# Nanobody mutations against Cryobacterium ribonuclease PH

The target is ribonuclease PH from Cryobacterium, possibly a single domain of it: MNKRAVLKKIRDAAKARGLDYREVELTNHTGIVVGETRSTIGRHSEVAEGTARAFYKQFEKELGKGWWR

The starting nanobody, numbered sequentially rather than by an antibody scheme, is the first template: QVQLVESGGGLVQAGGSLRLSCAASGNSFGLMEVGWYRQTPGSQRELVATIEWQGNGYAGNTNYVDSVKGRFTISGDNAKNTVYLQMSSLKPEDTAVYYCNLLVYSRRTRRFEHYWGQGTQVTVSS

Co-folded model of the target and the binder:
Amino acid sequence: MNKRAVLKKIRDAAKARGLDYREVELTNHTGIVVGETRSTIGRHSEVAEGTARAFYKQFEKELGKGWWR
Amino acid sequence: QVQLVESGGGLVQAGGSLRLSCAASGNSFGLMEVGWYRQTPGSQRELVATIEWQGNGYAGNTNYVDSVKGRFTISGDNAKNTVYLQMSSLKPEDTAVYYCNLLVYSRRTRRFEHYWGQGTQVTVSS
Repeated sequence: MNKRAVLKKIRDAAKARGLDYREVELTNHTGIVVGETRSTIGRHSEVAEGTARAFYKQFEKELGKGWWR
Repeated sequence: QVQLVESGGGLVQAGGSLRLSCAASGNSFGLMEVGWYRQTPGSQRELVATIEWQGNGYAGNTNYVDSVKGRFTISGDNAKNTVYLQMSSLKPEDTAVYYCNLLVYSRRTRRFEHYWGQGTQVTVSS
């Protein structure tokens, strides 16, 4: 899956809920903040499907259970 | 506002060990990454090690400058909001002032902010 598409999906869902979405480049990864939740994603443009699903799940507190479908 | 307390420096013989601590406190921020840096007089501050925060704690996403690989270990204790630099097999060339740098996200200001410690001296004698 495309990293930009994964991040856009999170950003759009955050915006719909009035939550901040922020990105920062760390030493090894891209750091992502949505509301009070923080996580990281690799810098490669391709993201494995299972990795993308696990990443979406980390934001369930902010975006809702199963928010990505 | 973030408060930062460094500790653990001192004098040690070559081959010895020290553990540096960098304790962060405060509310309304998210810790993104911690770095340890060192500086000798007349030189620029150089990166030593970093650790990235992931999810609910410090993850194993670490980076080290080549000269310390296998001798230094960066780690975190999420319960204490503290990051450690375990230094082993110390050499005289490790003598420097060591600084902790925090990269945080502030919910209050909605910005990424860097905080530096005041530094702690590490002196390794032969």

Every structure and binding outcome here is a computed prediction, untested by experiment.

## Step 1: M32->F

The binder's M32, in CDR1, lies against target G31, V33 and R38. What happens when an aromatic ring takes its place?

Result: Predicted binding is much weaker, and no reliable complex emerges. A rigid ring probably cannot fit where flexible methionine does. M32 stays.

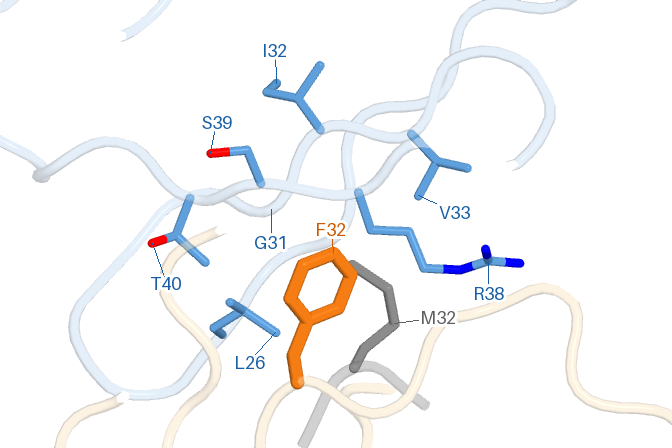
M32->F near target G31, V33 and R38, with the old side chain gray, the new one orange and target residues blue. Here and below, any dashes link polar atoms that lie close in one sampled model; the discussion ignores those that don't recur across predictions.

## Step 2: E33->G

In CDR1, E33 touches target L26 and T27 and hydrogen bonds to both the backbone and side chain of T27. Can the binder do without this side chain?

Result: The predicted effect is strongly negative, with no dependable pose. Glycine has no carboxylate and loosens the backbone, and either could cost the hold on this target loop. E33 stays.

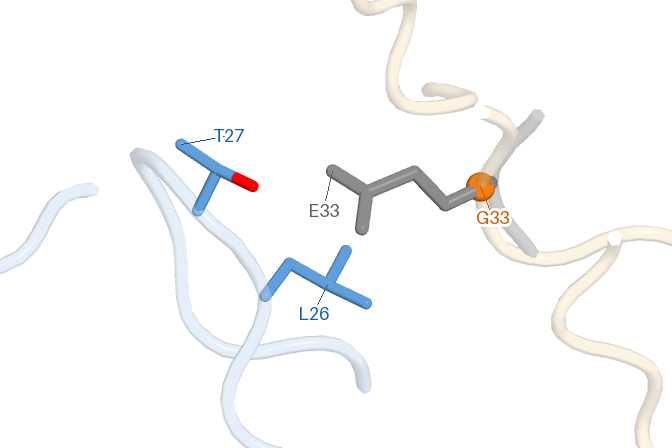
E33->G beside target L26 and T27.

## Step 3: F112->V

The CDR3 residue F112 covers target strand residues R22, E23, V24 and V33. How does a smaller hydrophobic residue compare?

Result: Predicted binding is essentially unchanged. V112 reaches only target V24, while binder M32 gains contact with target L26, which may compensate. The template keeps F112.

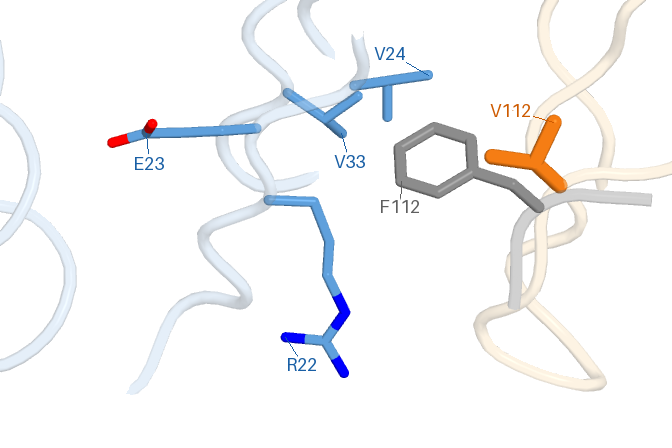
F112->V with target R22, E23, V24 and V33.

## Step 4: G30->W/L103->S/R107->G

In CDR1, G30 grazes target R38. In CDR3, L103 meets target V24 and R107 meets target E36. What comes of enlarging the first and shrinking the others?

Result: The combination is predicted to destabilize the complex and is dropped. W30 rests on target E36 and R38, but S103 only brushes target L26 and G107 makes no lasting contact. The CDR3 losses may outweigh the gain, though no mutation is isolated.

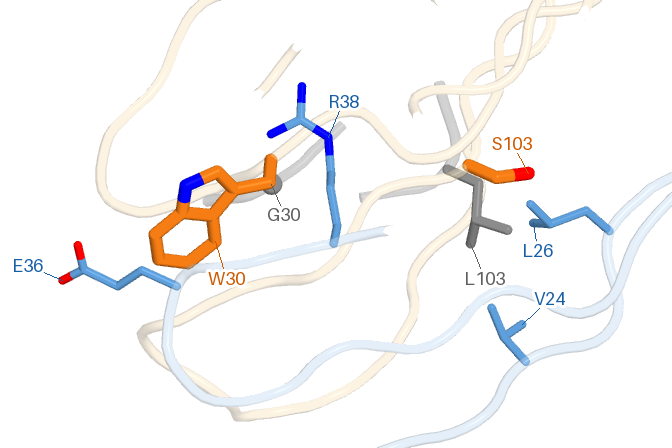
G30->W/L103->S with target V24, L26, E36 and R38.

## Step 5: G55->S/L103->A/Y105->F

The backbone of G55, in CDR2, hydrogen bonds to that of target R38. L103 contacts target V24, and Y105, also in CDR3, hydrogen bonds to target D20 while lying against R22 and V33. Do these modest changes matter?

Result: Predicted binding is greatly reduced, and the binder finds no convincing position. Phenylalanine lacks the hydroxyl that presumably engages D20, but any of the three could be responsible. None is kept.

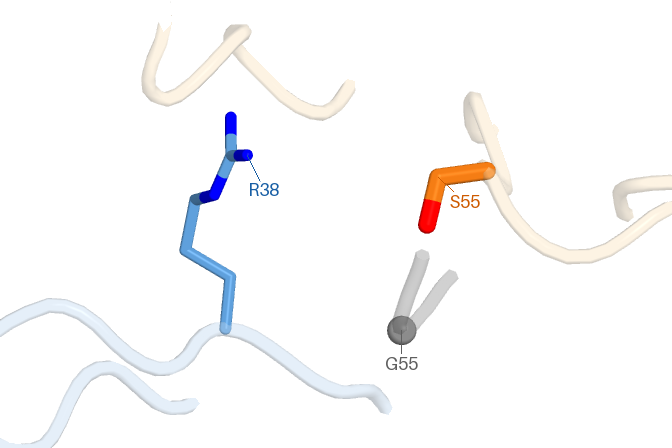
G55->S near target R38, with the variant laid onto the earlier design's pose.

## Step 6: M32->E/E33->I/R110->Y

Binder M32 sits against target G31, V33 and R38, E33 bonds to target T27, and R110 in CDR3 forms a salt bridge with target D20. How does the interface take a redistribution of charge?

Result: The predicted effect is severely negative, leaving no trustworthy pose, and the set is discarded. A charge enters a largely nonpolar spot while two polar partners vanish, so there are several plausible causes.

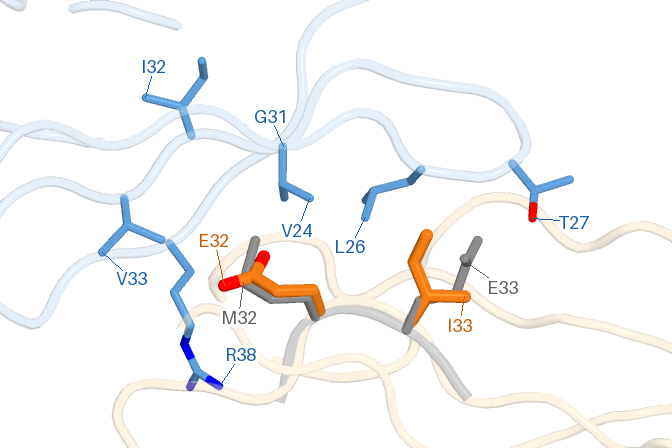
M32->E/E33->I near target L26, T27, V33 and R38, with the variant overlaid on the earlier design's pose.

## Step 7: L31->M

L31, in CDR1, hydrogen bonds to target R38 through its backbone. Does the side chain make a difference?

Result: Predicted binding stays about level. M31 makes the same bond, as expected for a main-chain interaction. The template retains L31.

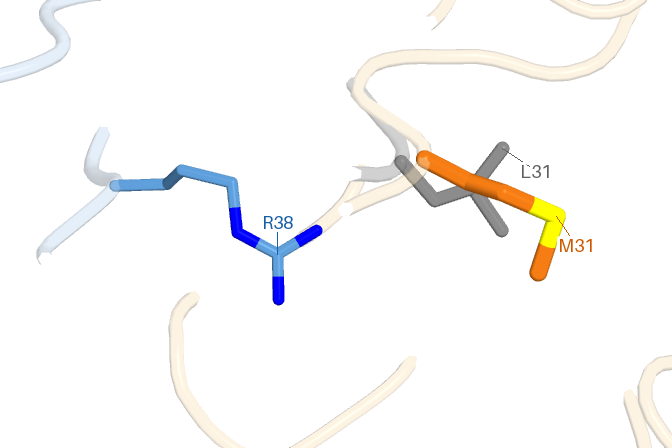
L31->M beside target R38.

## Step 8: E33->L

Binder E33 both touches target L26 and bonds to T27. Can a nonpolar residue of similar size stand in?

Result: Predicted binding is weaker. L33 hardly reaches either residue, although binder T50 picks up a hydrogen bond to target T27. Together with step 2, this suggests that the site needs glutamate's polar end as well as its bulk. E33 remains.

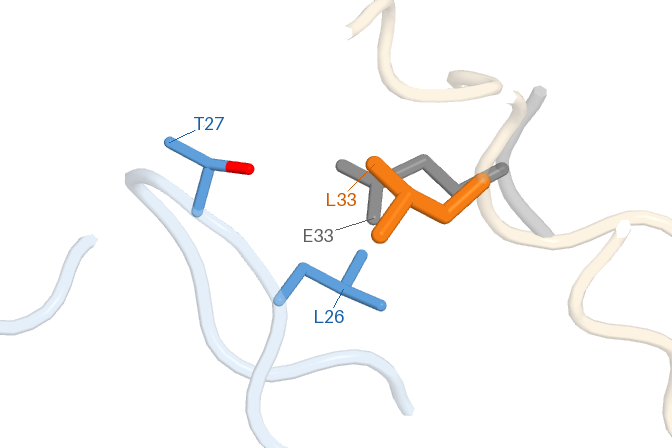
E33->L next to target L26 and T27.

## Step 9: G30->L/M32->H/R107->S

Binder G30 skims target R38, M32 contacts target G31, V33 and R38, and R107 leans on target E36. What do leucine, histidine and serine bring?

Result: They are predicted to destabilize the complex badly, and no credible pose is found. Given step 1, the ring at position 32 is a suspect, but this variant cannot prove it. The template is unchanged.

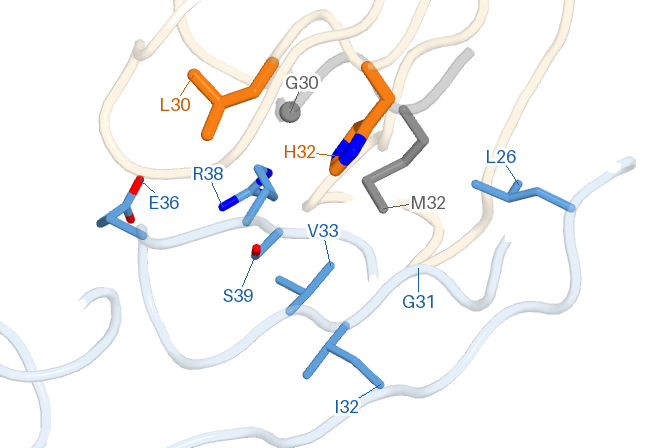
G30->L/M32->H near target G31, V33, E36 and R38.

## Step 10: G30->L

Binder G30 has only a glancing contact with target R38. What does leucine do here on its own?

Result: Predicted binding is stronger, and this becomes the template. L30 settles against target V33, E36 and R38, probably covering valine and the carbon stems of the charged residues, which glycine left exposed. The trouble in step 9 therefore likely came from the other mutations.

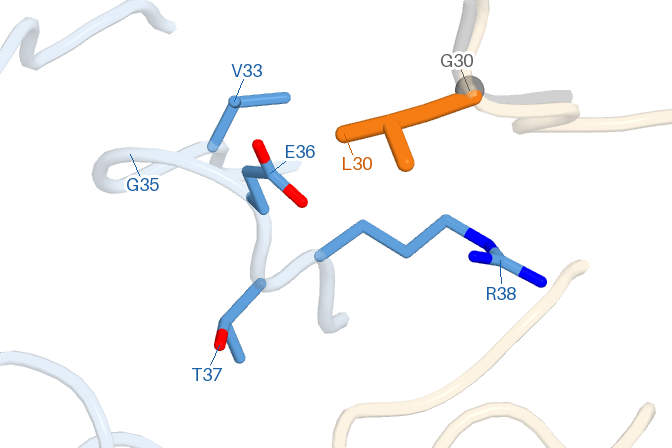
G30->L with target V33, E36 and R38.

## Step 11: L103->G

In the new template, binder L103 makes only faint contact with target V24 and L26. Is it dispensable?

Result: Predicted binding is far weaker, and the pose moves. G103 grazes target E25, L26 and T27. Binder L30 leaves target E36 and R38, and E33 loses a hydrogen bond to target T27. New contacts from binder F29 and M32 do not make up for this. L103 may support the binding loops from within, and it stays.

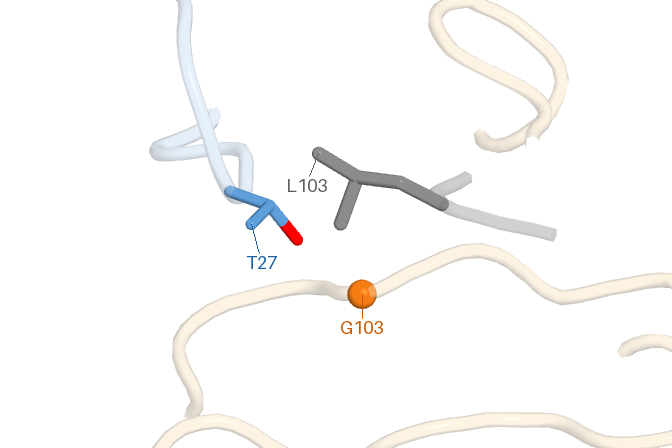
L103->G near target T27, with the old binder laid onto the new pose.

## Step 12: L31->Q

Binder L31 still engages target R38 through its backbone. What if its side chain turns polar?

Result: The predicted effect is roughly neutral. Q31 keeps the bond, though binder G55 loses its own to R38. Side-chain identity again seems to matter little here, and L31 is retained.

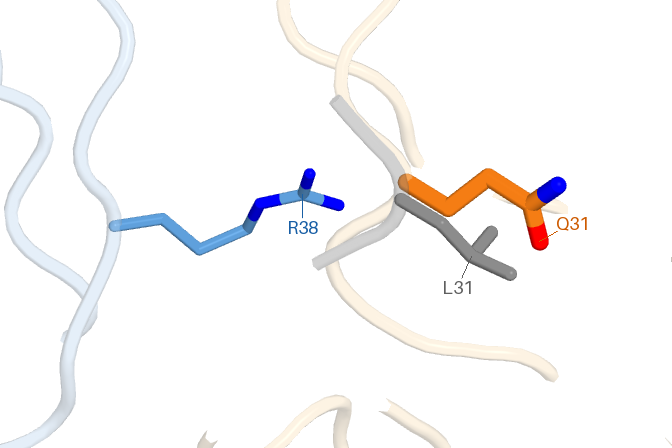
L31->Q beside target R38.

## Step 13: R107->L

Binder R107 now lies along target E36, forms a salt bridge with it and hydrogen bonds to the backbone of target G35. How does leucine compare?

Result: Predicted binding is improved, and L107 joins the template. It keeps contact with E36 without the polar bonds. Binder N63 gains contact with target T27, while G55 loses its bond to target R38. The contacts do not clearly explain the gain, though an exposed salt bridge may be worth little once the cost of shedding water is paid.

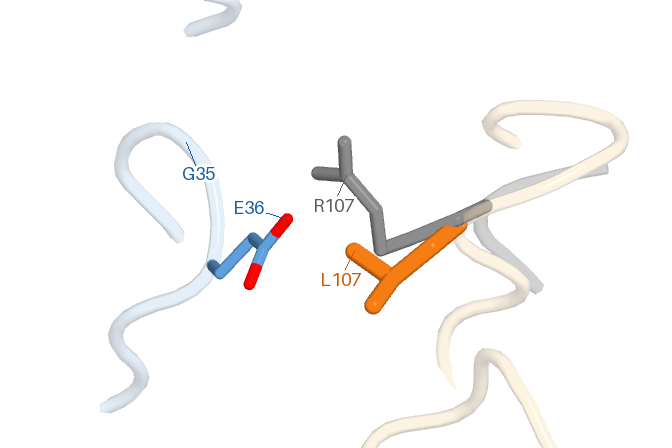
R107->L with target G35 and E36.

## Step 14: L31->A/W53->L/G55->Y

Binder L31 bonds to target R38 by its backbone. In CDR2, W53 rests on R38 and G55 now has no persistent contact. What follows from moving the aromatic bulk from position 53 to 55 and trimming 31?

Result: The set is predicted to stabilize the complex, and all three are carried forward. A31 and L53 preserve the old contacts. Y55 reaches target T37 and helix residue Q58, and the backbones of binder Y55 and Q54 hydrogen bond to target R38. The added tyrosine surface is a plausible contributor, but the credit belongs to the group.

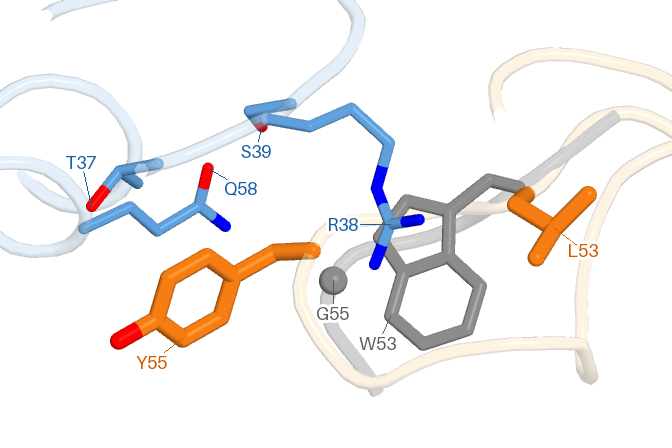
W53->L/G55->Y with target T37, R38, S39 and Q58.

## Step 15: L30->I/E33->P/Y105->T

Binder L30 covers target V33, E36 and R38, E33 bonds to target T27, and Y105 spans target D20, R22 and V33. Can more conformationally restricted residues serve?

Result: Predicted binding is sharply reduced, with no well-defined complex. Proline lacks glutamate's carboxylate and threonine lacks tyrosine's reach, so several contacts are probably lost together. The template stands.

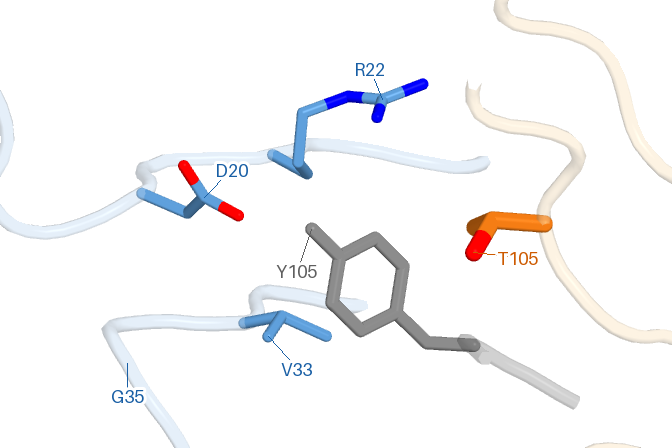
Y105->T near target D20, R22 and V33, with the variant placed on the earlier design's pose.

## Step 16: F112->Q

Binder F112 still lies across target R22, E23, V24 and V33. Will a polar amide suit this mixed surface?

Result: The predicted effect is strongly negative. Q112 touches only V24. Binder E52 loses a bond to the target's T27 backbone, and L53 and Y55 lose interactions with target R38, despite new contacts from M32, Q54 and Y105. Valine was tolerated in an earlier template, so nonpolar character may matter more than size. F112 stays.

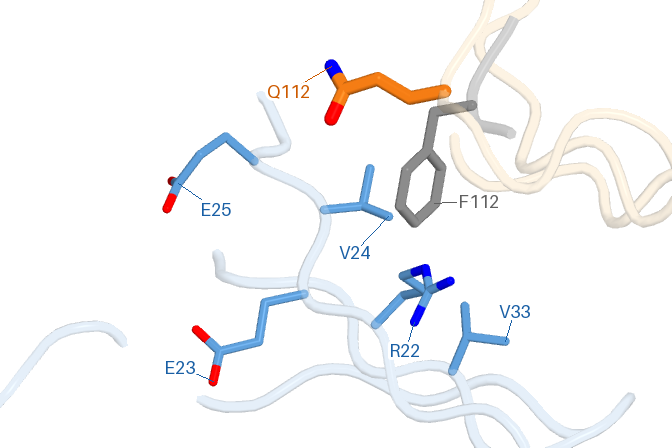
F112->Q with target R22, E23, V24 and V33.

## Step 17: M32->A

Binder M32 continues to meet target G31, V33 and R38. How does a small side chain fare there?

Result: Predicted binding is much weaker, and the pose cannot be placed with confidence. Alanine probably leaves a gap. Since phenylalanine also fares poorly, the site seems to need both length and flexibility. M32 is kept.

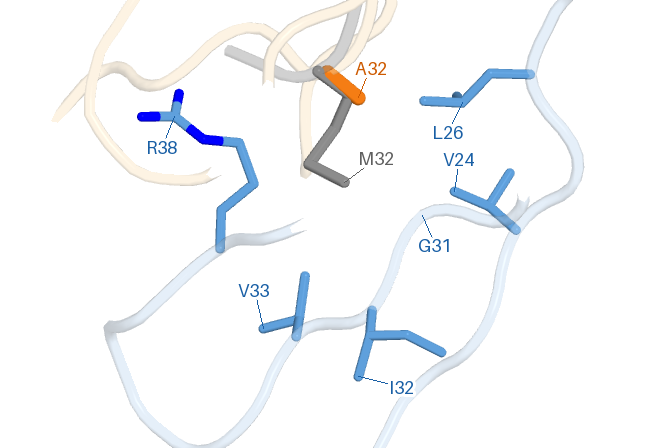
M32->A near target G31, V33 and R38, with the variant superimposed on the earlier design's pose.

## Step 18: L30->W

Binder L30 sits against target V33, E36 and R38. What does a larger hydrophobic residue do?

Result: The mutation is predicted to destabilize the complex. W30 adds target T37, and binder Y55, N61 and L103 gain contacts. However, binder M32 loses target G31 and V33, and L53 loses target R38. The indole may crowd its neighbors out of place, so L30 remains.

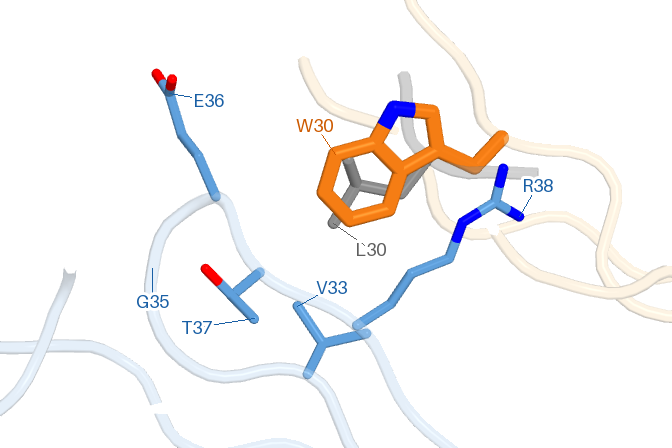
L30->W with target V33, E36, T37 and R38.

## The final design

The best design is the template from step 14, carrying G30->L/L31->A/W53->L/G55->Y/R107->L. Its modelled interface is confident, and its predicted binding is much stronger than at the start.

Final sequence: QVQLVESGGGLVQAGGSLRLSCAASGNSFLAMEVGWYRQTPGSQRELVATIELQYNGYAGNTNYVDSVKGRFTISGDNAKNTVYLQMSSLKPEDTAVYYCNLLVYSLRTRRFEHYWGQGTQVTVSS

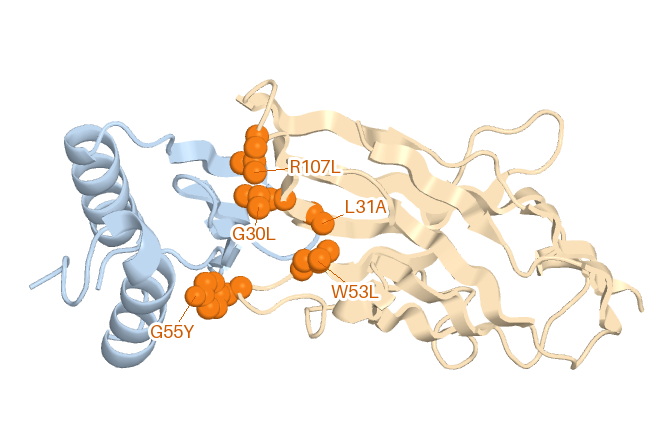
The whole final complex, with the target pale blue, the binder pale orange and side chains that differ from the start as orange spheres.

## What this target wants from a binder

The predictions favor closely fitted nonpolar side chains around target V33 and R38: methionine at binder position 32, and leucine over glycine or tryptophan at 30. Target R38 also takes hydrogen bonds from the binder backbone at 31, 54 and 55. The side chain at 31 can vary, while L53 and Y55 are supported only as part of a set.

The target's T27 to H29 loop is held by polar partners, binder E33 and E52, and target D20 by binder Y105 and R110. Of these, only E33 is tested alone, and both replacements reduce predicted binding. In CDR3, the predictions favor a hydrophobic residue at 112, leucine over arginine at 107, and keeping L103 despite its slight contact.

They argue against rings or truncation at 32, removing the carboxylate at 33, glycine at 103, glutamine at 112, and bulk at 30 that gains contacts at its neighbors' expense.